The target was a cold shock domain-containing protein from Chitinophagaceae, possibly just one domain of the full protein. The site lay mostly on its β-strands and the adjoining loops, where exposed aromatic side chains sat among charged ones. The binder was a nanobody, numbered here sequentially along its chain.

Target sequence: MRKGVVSYFNSGKGFGFIEDHENGRRLFVHQSSADLMLQEGLEVFFESERGPKGYTAVHVSGSKPQEIQ

Starting nanobody: QVQLQESGGGLVQAGDSLRLSCTTSGSLSSIYAVGWFRQAPGEEREFGASIFWNGVTLYADSVKGRFTISRDNAKNTVYLQMNSLKAEDTAVYYCAAILLANMFNADEYDYWGQGTQVTVSS

Co-folded model of the target and the binder:
Amino acid sequence: MRKGVVSYFNSGKGFGFIEDHENGRRLFVHQSSADLMLQEGLEVFFESERGPKGYTAVHVSGSKPQEIQ
Amino acid sequence: QVQLQESGGGLVQAGDSLRLSCTTSGSLSSIYAVGWFRQAPGEEREFGASIFWNGVTLYADSVKGRFTISRDNAKNTVYLQMNSLKAEDTAVYYCAAILLANMFNADEYDYWGQGTQVTVSS
């Protein structure tokens, strides 16, 4: 599980970028991979995947997975 | 293309503060992101902090709470305020940029300054 911030989000097209707080790397993100509405400045947790066009964020969430639902 | 020039490095004592500056050759309005990285002798370059076109900031855990990144658009300058410096902060500090025109094609920072030495003695 990685942490980062949404640096750019195009609400009309449903995509943006997440910046990884550990290494400063940029990842592409689509709204369909997130369990919350994405917006610029939002801190998120995610998994990193290497795709044909670069790094992609998947399983994007607004909070750490925690027990008790 | 953009040129980046760091300044403000030097020799300080542990616990001191120091402010680095990164001056860009063009307007910050043409820049998507400016980041600060550092490299100690014999080590890989390490991410420190970034500021984005919309004012969003990002910090590595090793510096969060002690370092603050900010910008002055009128001076085309990004600052790294470093407080509570430790010997472990000794490194060459580089600023780097991603141009707005390259934001969809860049996975990493494309343009780099020459670096400024920060030395923290105990």
């Amino acid at each position: 599980m990685r942490k980062g911030v949404v640096s750019y989000f195009n609400s009309g097209k449903g995509f943006g970028f997440i910046e990884d707080h550990e290494n400063g790397r940029r990842l592409f993100v689509h709204q369909s991979s997130a369990d919350l509405m994405l917006q610029e400045g939002l801190e998120v947790f995610f998994e990193s995947e290497r795709g044909p066009k670069g790094y992609t964020a998947v399983h994007v969430s607004g909070s750490k997975p925690q027990e008790i639902q | 293309q953009v040129q980046l020039q760091e300044s403000g490095g030097g020799l300080v004592q542990a616990g001191d503060s120091l402010r680095l500056s990164c001056t860009t050759s063009g307007s910050l309005s043409s820049i998507y992101a400016v980041g600060w990285f550092r490299q100690a002798p014999g080590e890989e370059r390490e991410f420190g902090a970034s500021i984005f076109w919309n004012g969003v900031t990002l910090y590595a855990d090793s510096v969060k709470g002690r370092f603050t990144i900010s910008r002055d658009n009128a001076k085309n300058t990004v600052y790294l305020q470093m407080n509570s410096l430790k010997a472990e902060d000794t490194a060459v500090y580089y600023c780097a940029a991603i141009l707005l025109a390259n934001m969809f094609n860049a996975d990493e920072y494309d343009y780099w300054g020459q670096g400024t030495q920060v030395t923290v003695s105990s």

All structures and binding outcomes here came from computed models of the interface, not from measurements.

In the starting model, the nanobody's CDR2 loop lay across the target's Val5, Ser7, Glu19 and Glu40. CDR3 reached the target's Tyr8, Phe15, Phe17 and Arg26, while CDR1 met Ser7, Tyr8 and Arg26. From the framework, Phe47 rested against the target's His21, Asn23 and Gly24. Each candidate was made from the best design so far and compared with it.

## Candidate 1: L58I and F104L

Together, L58I in CDR2 and F104L in CDR3 were predicted to be very harmful. Leu58 had packed against the target's Val5, Glu19, Asp20 and His21, and Phe104 against its Tyr8, Phe15 and Phe17. The candidate had no reliable binding pose. Leucine probably covered that aromatic patch less well than a ring, but isoleucine's different branching could also have been responsible.

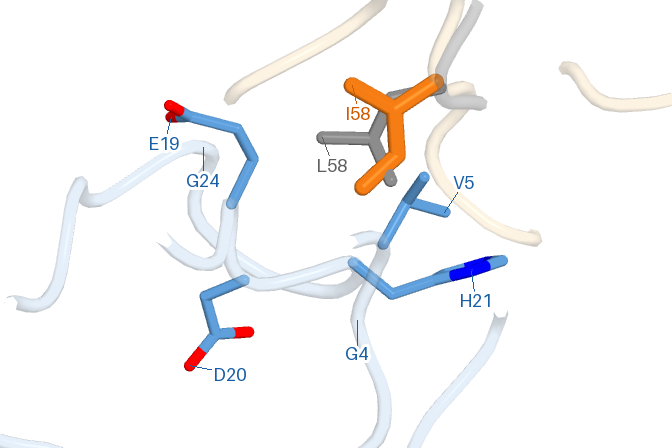
L58I near target Val5, Glu19, Asp20 and His21, with the old side chain in gray, the new one in orange and target residues in blue. In every panel, a dashed line is a polar contact in that particular model; only those that persist from model to model count as bonds in the text.

## Candidate 2: N54F

The prediction for N54F, in CDR2, was strongly harmful. Asn54 had hydrogen-bonded to the target's Glu40 and to the backbone of Ser7. Phenylalanine is bulkier and its side chain can make neither bond, which may explain why the complex could no longer be modelled with confidence.

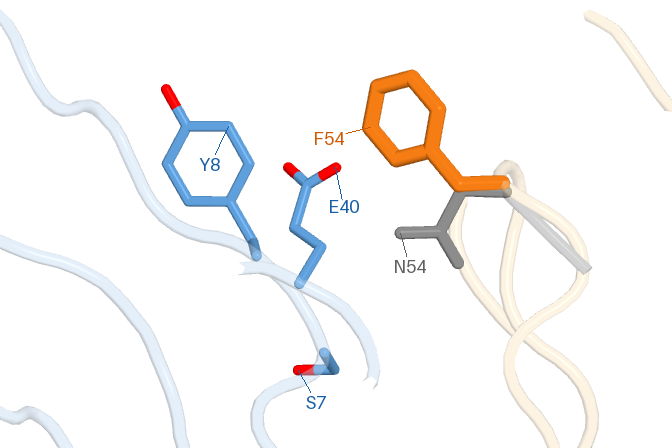
N54F beside target Ser7, Tyr8 and Glu40.

## Candidate 3: F52A and L58F

Two CDR2 changes, F52A and L58F, were predicted to do great harm. Phe52 had rested on the target's Ser7 and Glu19, with Leu58 nearby on Val5 and Glu19 to His21. No dependable pose emerged. Alanine may have left a gap, or the new ring may have crowded its neighbours.

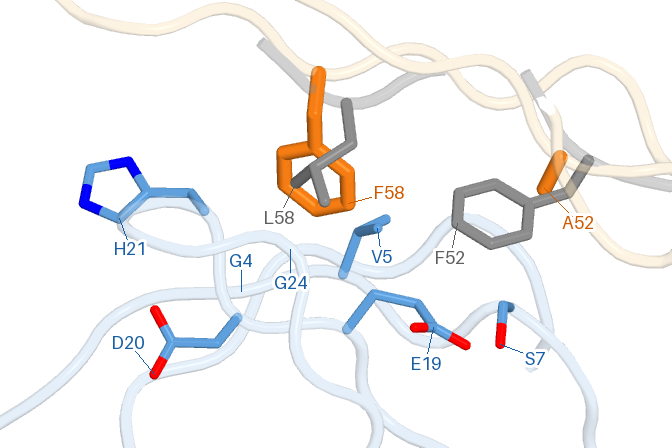
F52A and L58F, laid onto the earlier design's pose, near target Val5, Ser7, Glu19 and His21.

## Candidate 4: N54L and M103D

Pairing N54L in CDR2 with M103D in CDR3 was very harmful in the prediction. Leucine resembles asparagine in size but lacks the amide that had bonded to the target's Ser7 and Glu40. Met103 had packed on the target's Tyr8 and bonded to Arg26 through its own backbone, and aspartate put a charge in that nonpolar contact. Either change could have caused the loss of a credible pose.

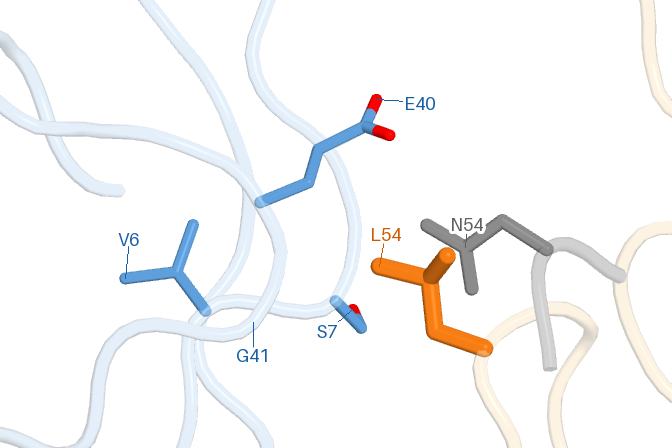
N54L near target Val6, Ser7, Glu40 and Gly41.

## Candidate 5: Y59T and M103E

Y59T in CDR2, combined with M103E in CDR3, was also predicted to be severely harmful. Tyr59 had only grazed the target's His21, so the more likely cause was a carboxylate replacing the methionine against Tyr8. This remained an inference, since the changes came together and the pose was uncertain. The starting nanobody was still the best design so far.

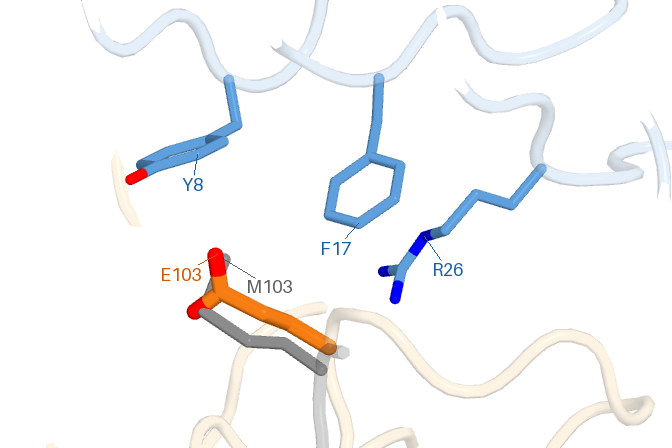
M103E, laid onto the earlier design's pose, with target Tyr8, Phe17 and Arg26.

## Candidate 6: Y32F and W53Y

Y32F in CDR1 and W53Y in CDR2 were predicted to be helpful as a pair. Tyr32 had hydrogen-bonded to the target's Ser7 and packed on Tyr8 and Arg26, whereas Phe32 kept only the Tyr8 contact. Trp53 had bonded to the Ser7 backbone and leaned on Glu40, and Tyr53 instead hydrogen-bonded to Glu40, a natural partner for a hydroxyl. The binder's framework Asp61 also gained a salt bridge to target Lys3. Both changes were carried forward, though this comparison could not divide the credit.

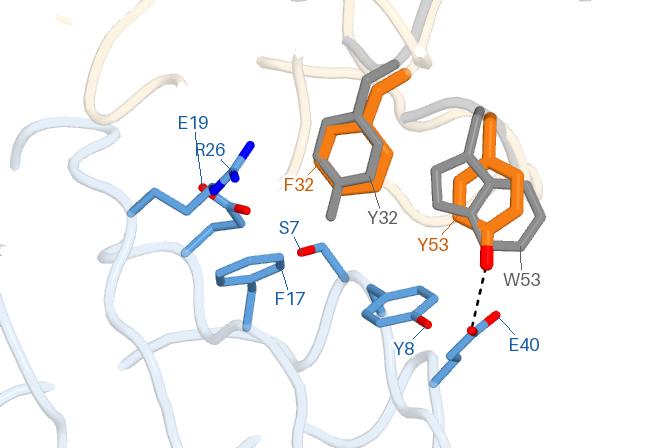
Y32F and W53Y among target Ser7, Tyr8, Arg26 and Glu40.

## Candidate 7: F52L

Made alone, F52L in CDR2 was predicted to be highly harmful. The Phe52 ring had lain over the target's Ser7 and Glu19, and with leucine the model found no convincing pose. Being hydrophobic was apparently not enough here, and the ring's broad, flat shape probably mattered.

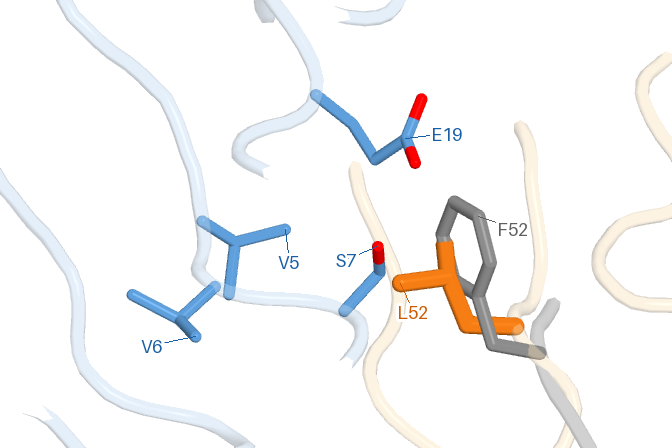
F52L, laid onto the earlier design's pose, near target Val5, Ser7 and Glu19.

## Candidate 8: A106H

The CDR3 change A106H was predicted to be helpful. Both alanine and histidine hydrogen-bonded to the target's Arg26 through their own backbone, and the salt bridge from binder Asp61 to target Lys3 disappeared. The contacts therefore did not explain the gain. His106 joined the best design so far.

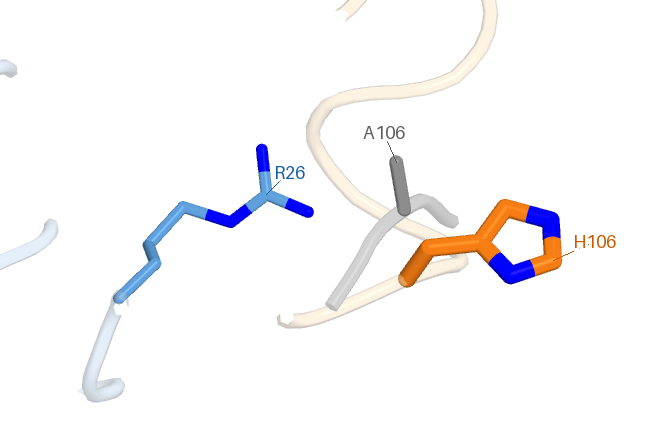
A106H next to target Arg26.

## Candidate 9: Y53W

Restoring tryptophan in CDR2 with Y53W was harmful, according to the prediction. Tyr53 by now packed on the target's Tyr8 as well as bonding to Glu40. Trp53 recovered its bond to the Ser7 backbone but merely packed on Glu40. This single change showed that the model preferred tyrosine, plausibly for its hydroxyl's bond to the carboxylate.

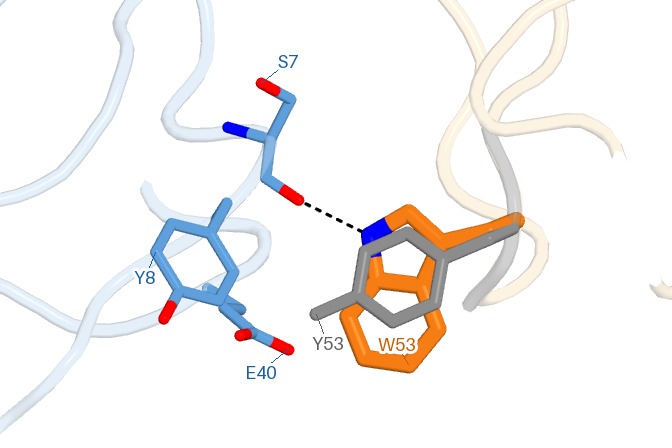
Y53W with target Ser7, Tyr8 and Glu40.

## Candidate 10: M103Y

For M103Y in CDR3, the predicted harm was large. Met103 had nestled against the target's Tyr8 and Phe17 while its backbone bonded to Arg26, and tyrosine left no trustworthy pose. Together with the earlier acidic replacements, this suggested a spot suited to a flexible, nonpolar side chain that could mould itself to the target's rings.

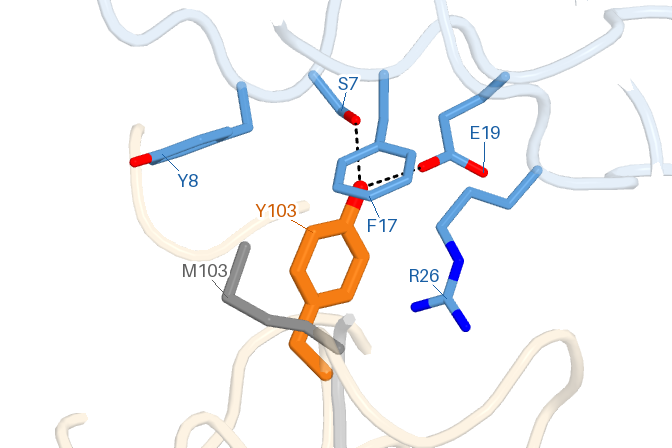
M103Y near target Tyr8, Phe17 and Arg26.

## Candidate 11: F52H

F52H, in CDR2, was predicted to be very harmful. Histidine still packed on the target's Ser7 and Glu19, as phenylalanine had, although the binder's Val56 lost contact with target Gly41. That small difference hardly explained so large a drop. Taken with alanine and leucine, the result suggested that this position needed a ring both large and nonpolar.

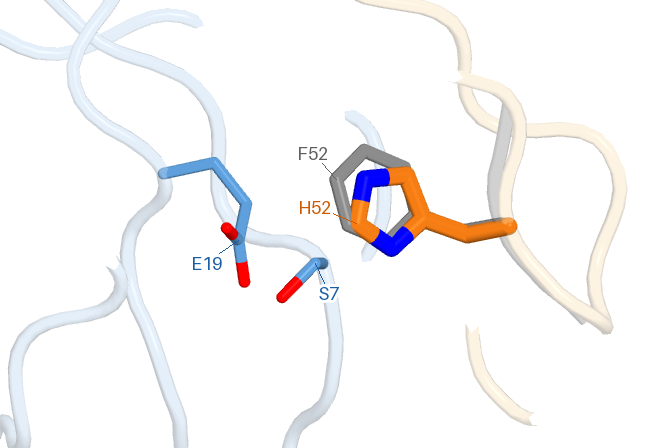
F52H against target Ser7 and Glu19.

## Candidate 12: F32T and I98Q

The combination of F32T in CDR1 and I98Q in CDR3 came out as strongly harmful in the prediction. Phe32 had packed on the target's Tyr8, and Ile98 on Arg26. Both nonpolar side chains became polar, and the pose became uncertain. Lost packing was a plausible cause, but neither change could be singled out.

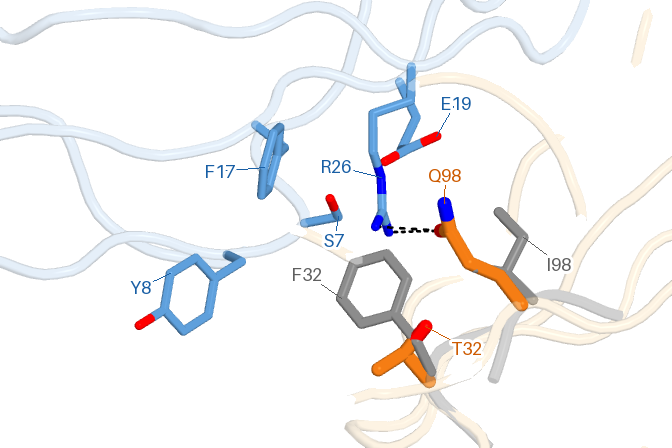
F32T and I98Q near target Ser7, Tyr8, Phe17 and Arg26.

## Candidate 13: D107T

D107T in CDR3 was predicted to be harmless, with no clear benefit. Asp107 had only brushed the target's Arg25, Arg26, Gly54 and Tyr55, and threonine made similarly faint contact with Arg26, Lys53 and Gly54. The negative charge seemed to contribute little at this stage. The best design so far kept aspartate.

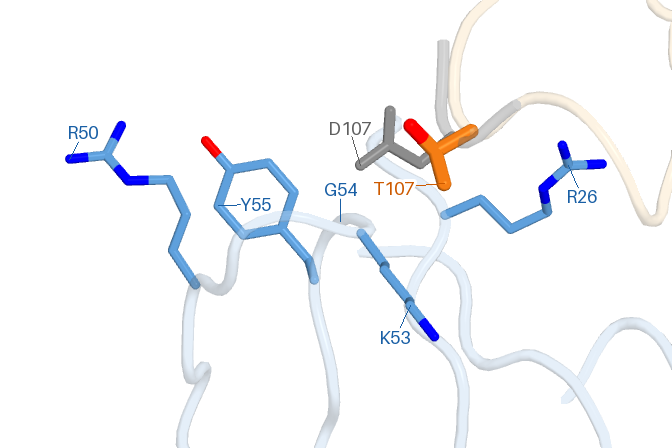
D107T near target Arg26, Arg50, Lys53, Gly54 and Tyr55.

## Candidate 14: Y59F

The prediction for Y59F in CDR2 was neutral. Either ring made only glancing contact with the target's His21, so the hydroxyl apparently had little to do at the interface. Tyr59 stayed.

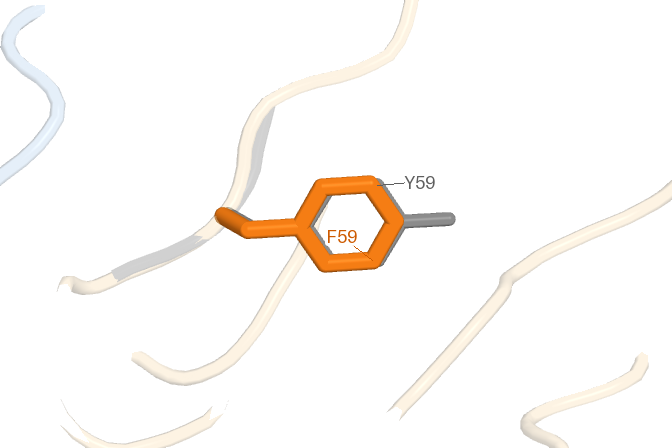
Y59F, with no target residue close enough to be drawn.

## Candidate 15: Y53E and E108Y

Y53E in CDR2 with E108Y in CDR3 was predicted to be harmful. Glu108 had scarcely reached the target's Arg26, whereas Tyr108 bonded to the Asn23 backbone and packed on Gly24 and Arg25. Glu53, however, made no lasting contact, giving up tyrosine's hold on the target's Tyr8 and Glu40. That loss, perhaps with repulsion from Glu40, probably outweighed the new contacts, though neither change was tested alone.

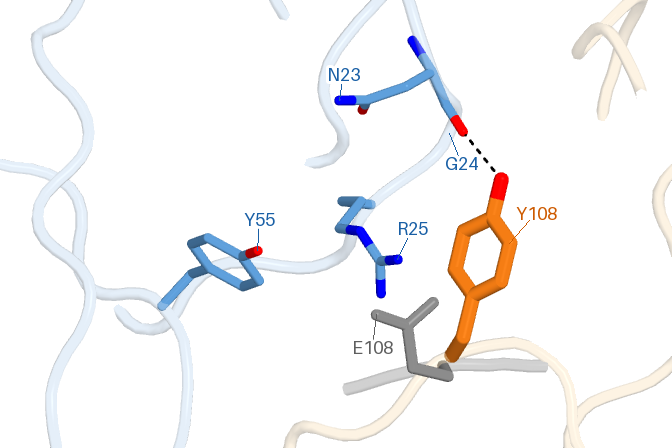
E108Y beside target Asn23, Gly24, Arg25 and Tyr55.

## Candidate 16: H106Y

In CDR3, H106Y was predicted to be neither helpful nor harmful. The backbone hydrogen bond from His106 to the target's Arg26 gave way to a light touch from Tyr106. That bond thus seemed dispensable, and the position tolerated either ring. Histidine was retained.

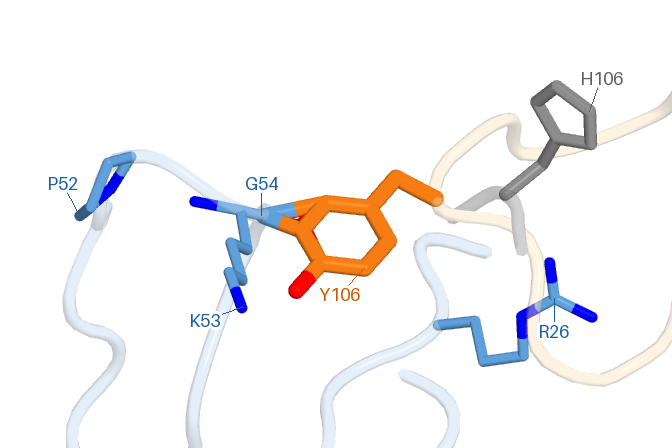
H106Y near target Arg26, Pro52, Lys53 and Gly54.

## Candidate 17: F32L

The CDR1 change F32L was predicted to be severely harmful. Phe32 had packed against the target's Tyr8, and leucine gave no reliable pose. Tyrosine and phenylalanine had both supported a modelled complex, while the threonine and leucine candidates had not, which pointed to a need for an aromatic partner beside Tyr8.

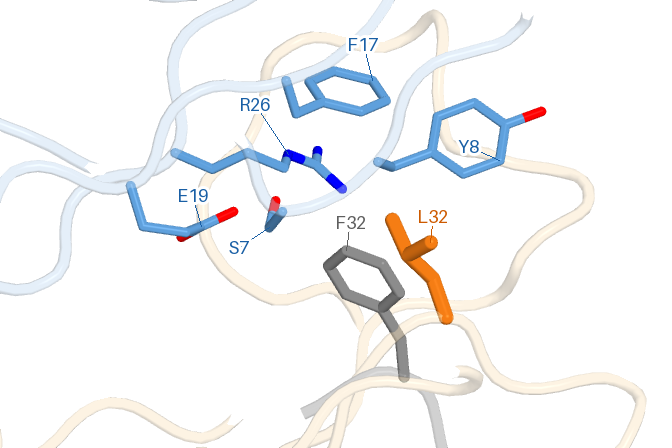
F32L near target Ser7, Tyr8, Phe17 and Arg26.

## Candidate 18: I98V

I98V in CDR3 was predicted to be helpful. Ile98 had packed on the target's Arg26, which the shorter valine hardly reached, and the binder's Asp107 now packed on that arginine. Removing one carbon may have let Arg26 and CDR3 settle together more comfortably while keeping position 98 nonpolar. The change was kept.

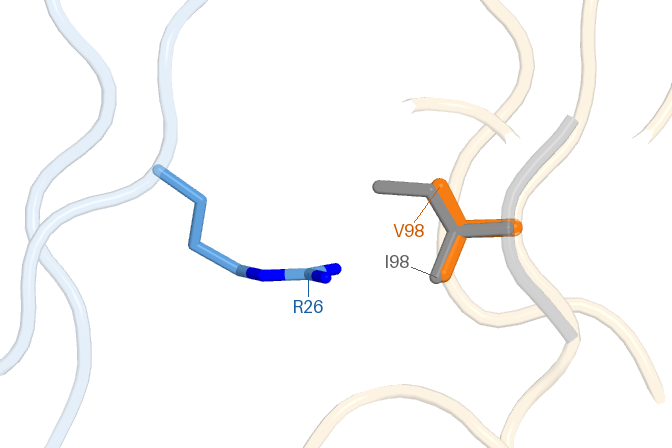
I98V beside target Arg26.

## The resulting design

Candidate 18 was the best design overall, carrying Y32F, W53Y, A106H and I98V. Its predicted binding was far better than that of the starting nanobody, and its interface was modelled with confidence.

Final nanobody: QVQLQESGGGLVQAGDSLRLSCTTSGSLSSIFAVGWFRQAPGEEREFGASIFYNGVTLYADSVKGRFTISRDNAKNTVYLQMNSLKAEDTAVYYCAAVLLANMFNHDEYDYWGQGTQVTVSS

In this model, the binder's Asp107 also formed a salt bridge with target Arg50. Its Asp61 again paired with target Lys3 and hydrogen-bonded to His21, while its Lys64 remained close to the like charge of Lys3.

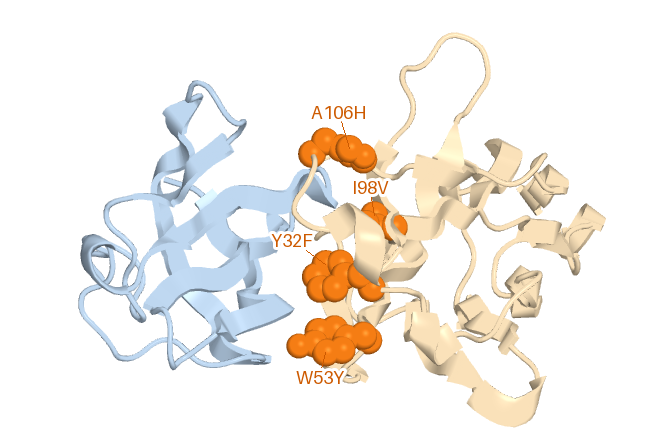
The whole final complex, with the target in pale blue, the binder in pale orange and side chains that differ from the start as orange spheres.

## What the target asked of a binder

The predictions favored close nonpolar packing on the target's Tyr8, Phe15 and Phe17. This came from an aromatic ring at binder position 32, a flexible methionine at 103 and Phe104, although 104 was only changed alongside another position. Across the target's Ser7 and Glu19, they favored phenylalanine at binder position 52. The binder's Val56, Leu58 and Phe47 extended the packing toward target Val5 and the His21 loop, but were not tested individually.

Near the target's Glu40, the predictions favored neutral hydrogen-bond donors, namely the binder's Tyr53 and Asn54. Beside target Arg26, they preferred valine to isoleucine at binder position 98, and histidine or tyrosine to alanine at 106. Binder positions 59 and 107 tolerated the modest single changes tried.

The changes to avoid, by these predictions, were leucine in place of the rings at 32 and 52, histidine at 52, tryptophan at 53, a hydrophobic side chain at 54 and tyrosine at 103. Acidic side chains at 53 and 103 also looked unfavorable, although they were only tried in pairs of changes.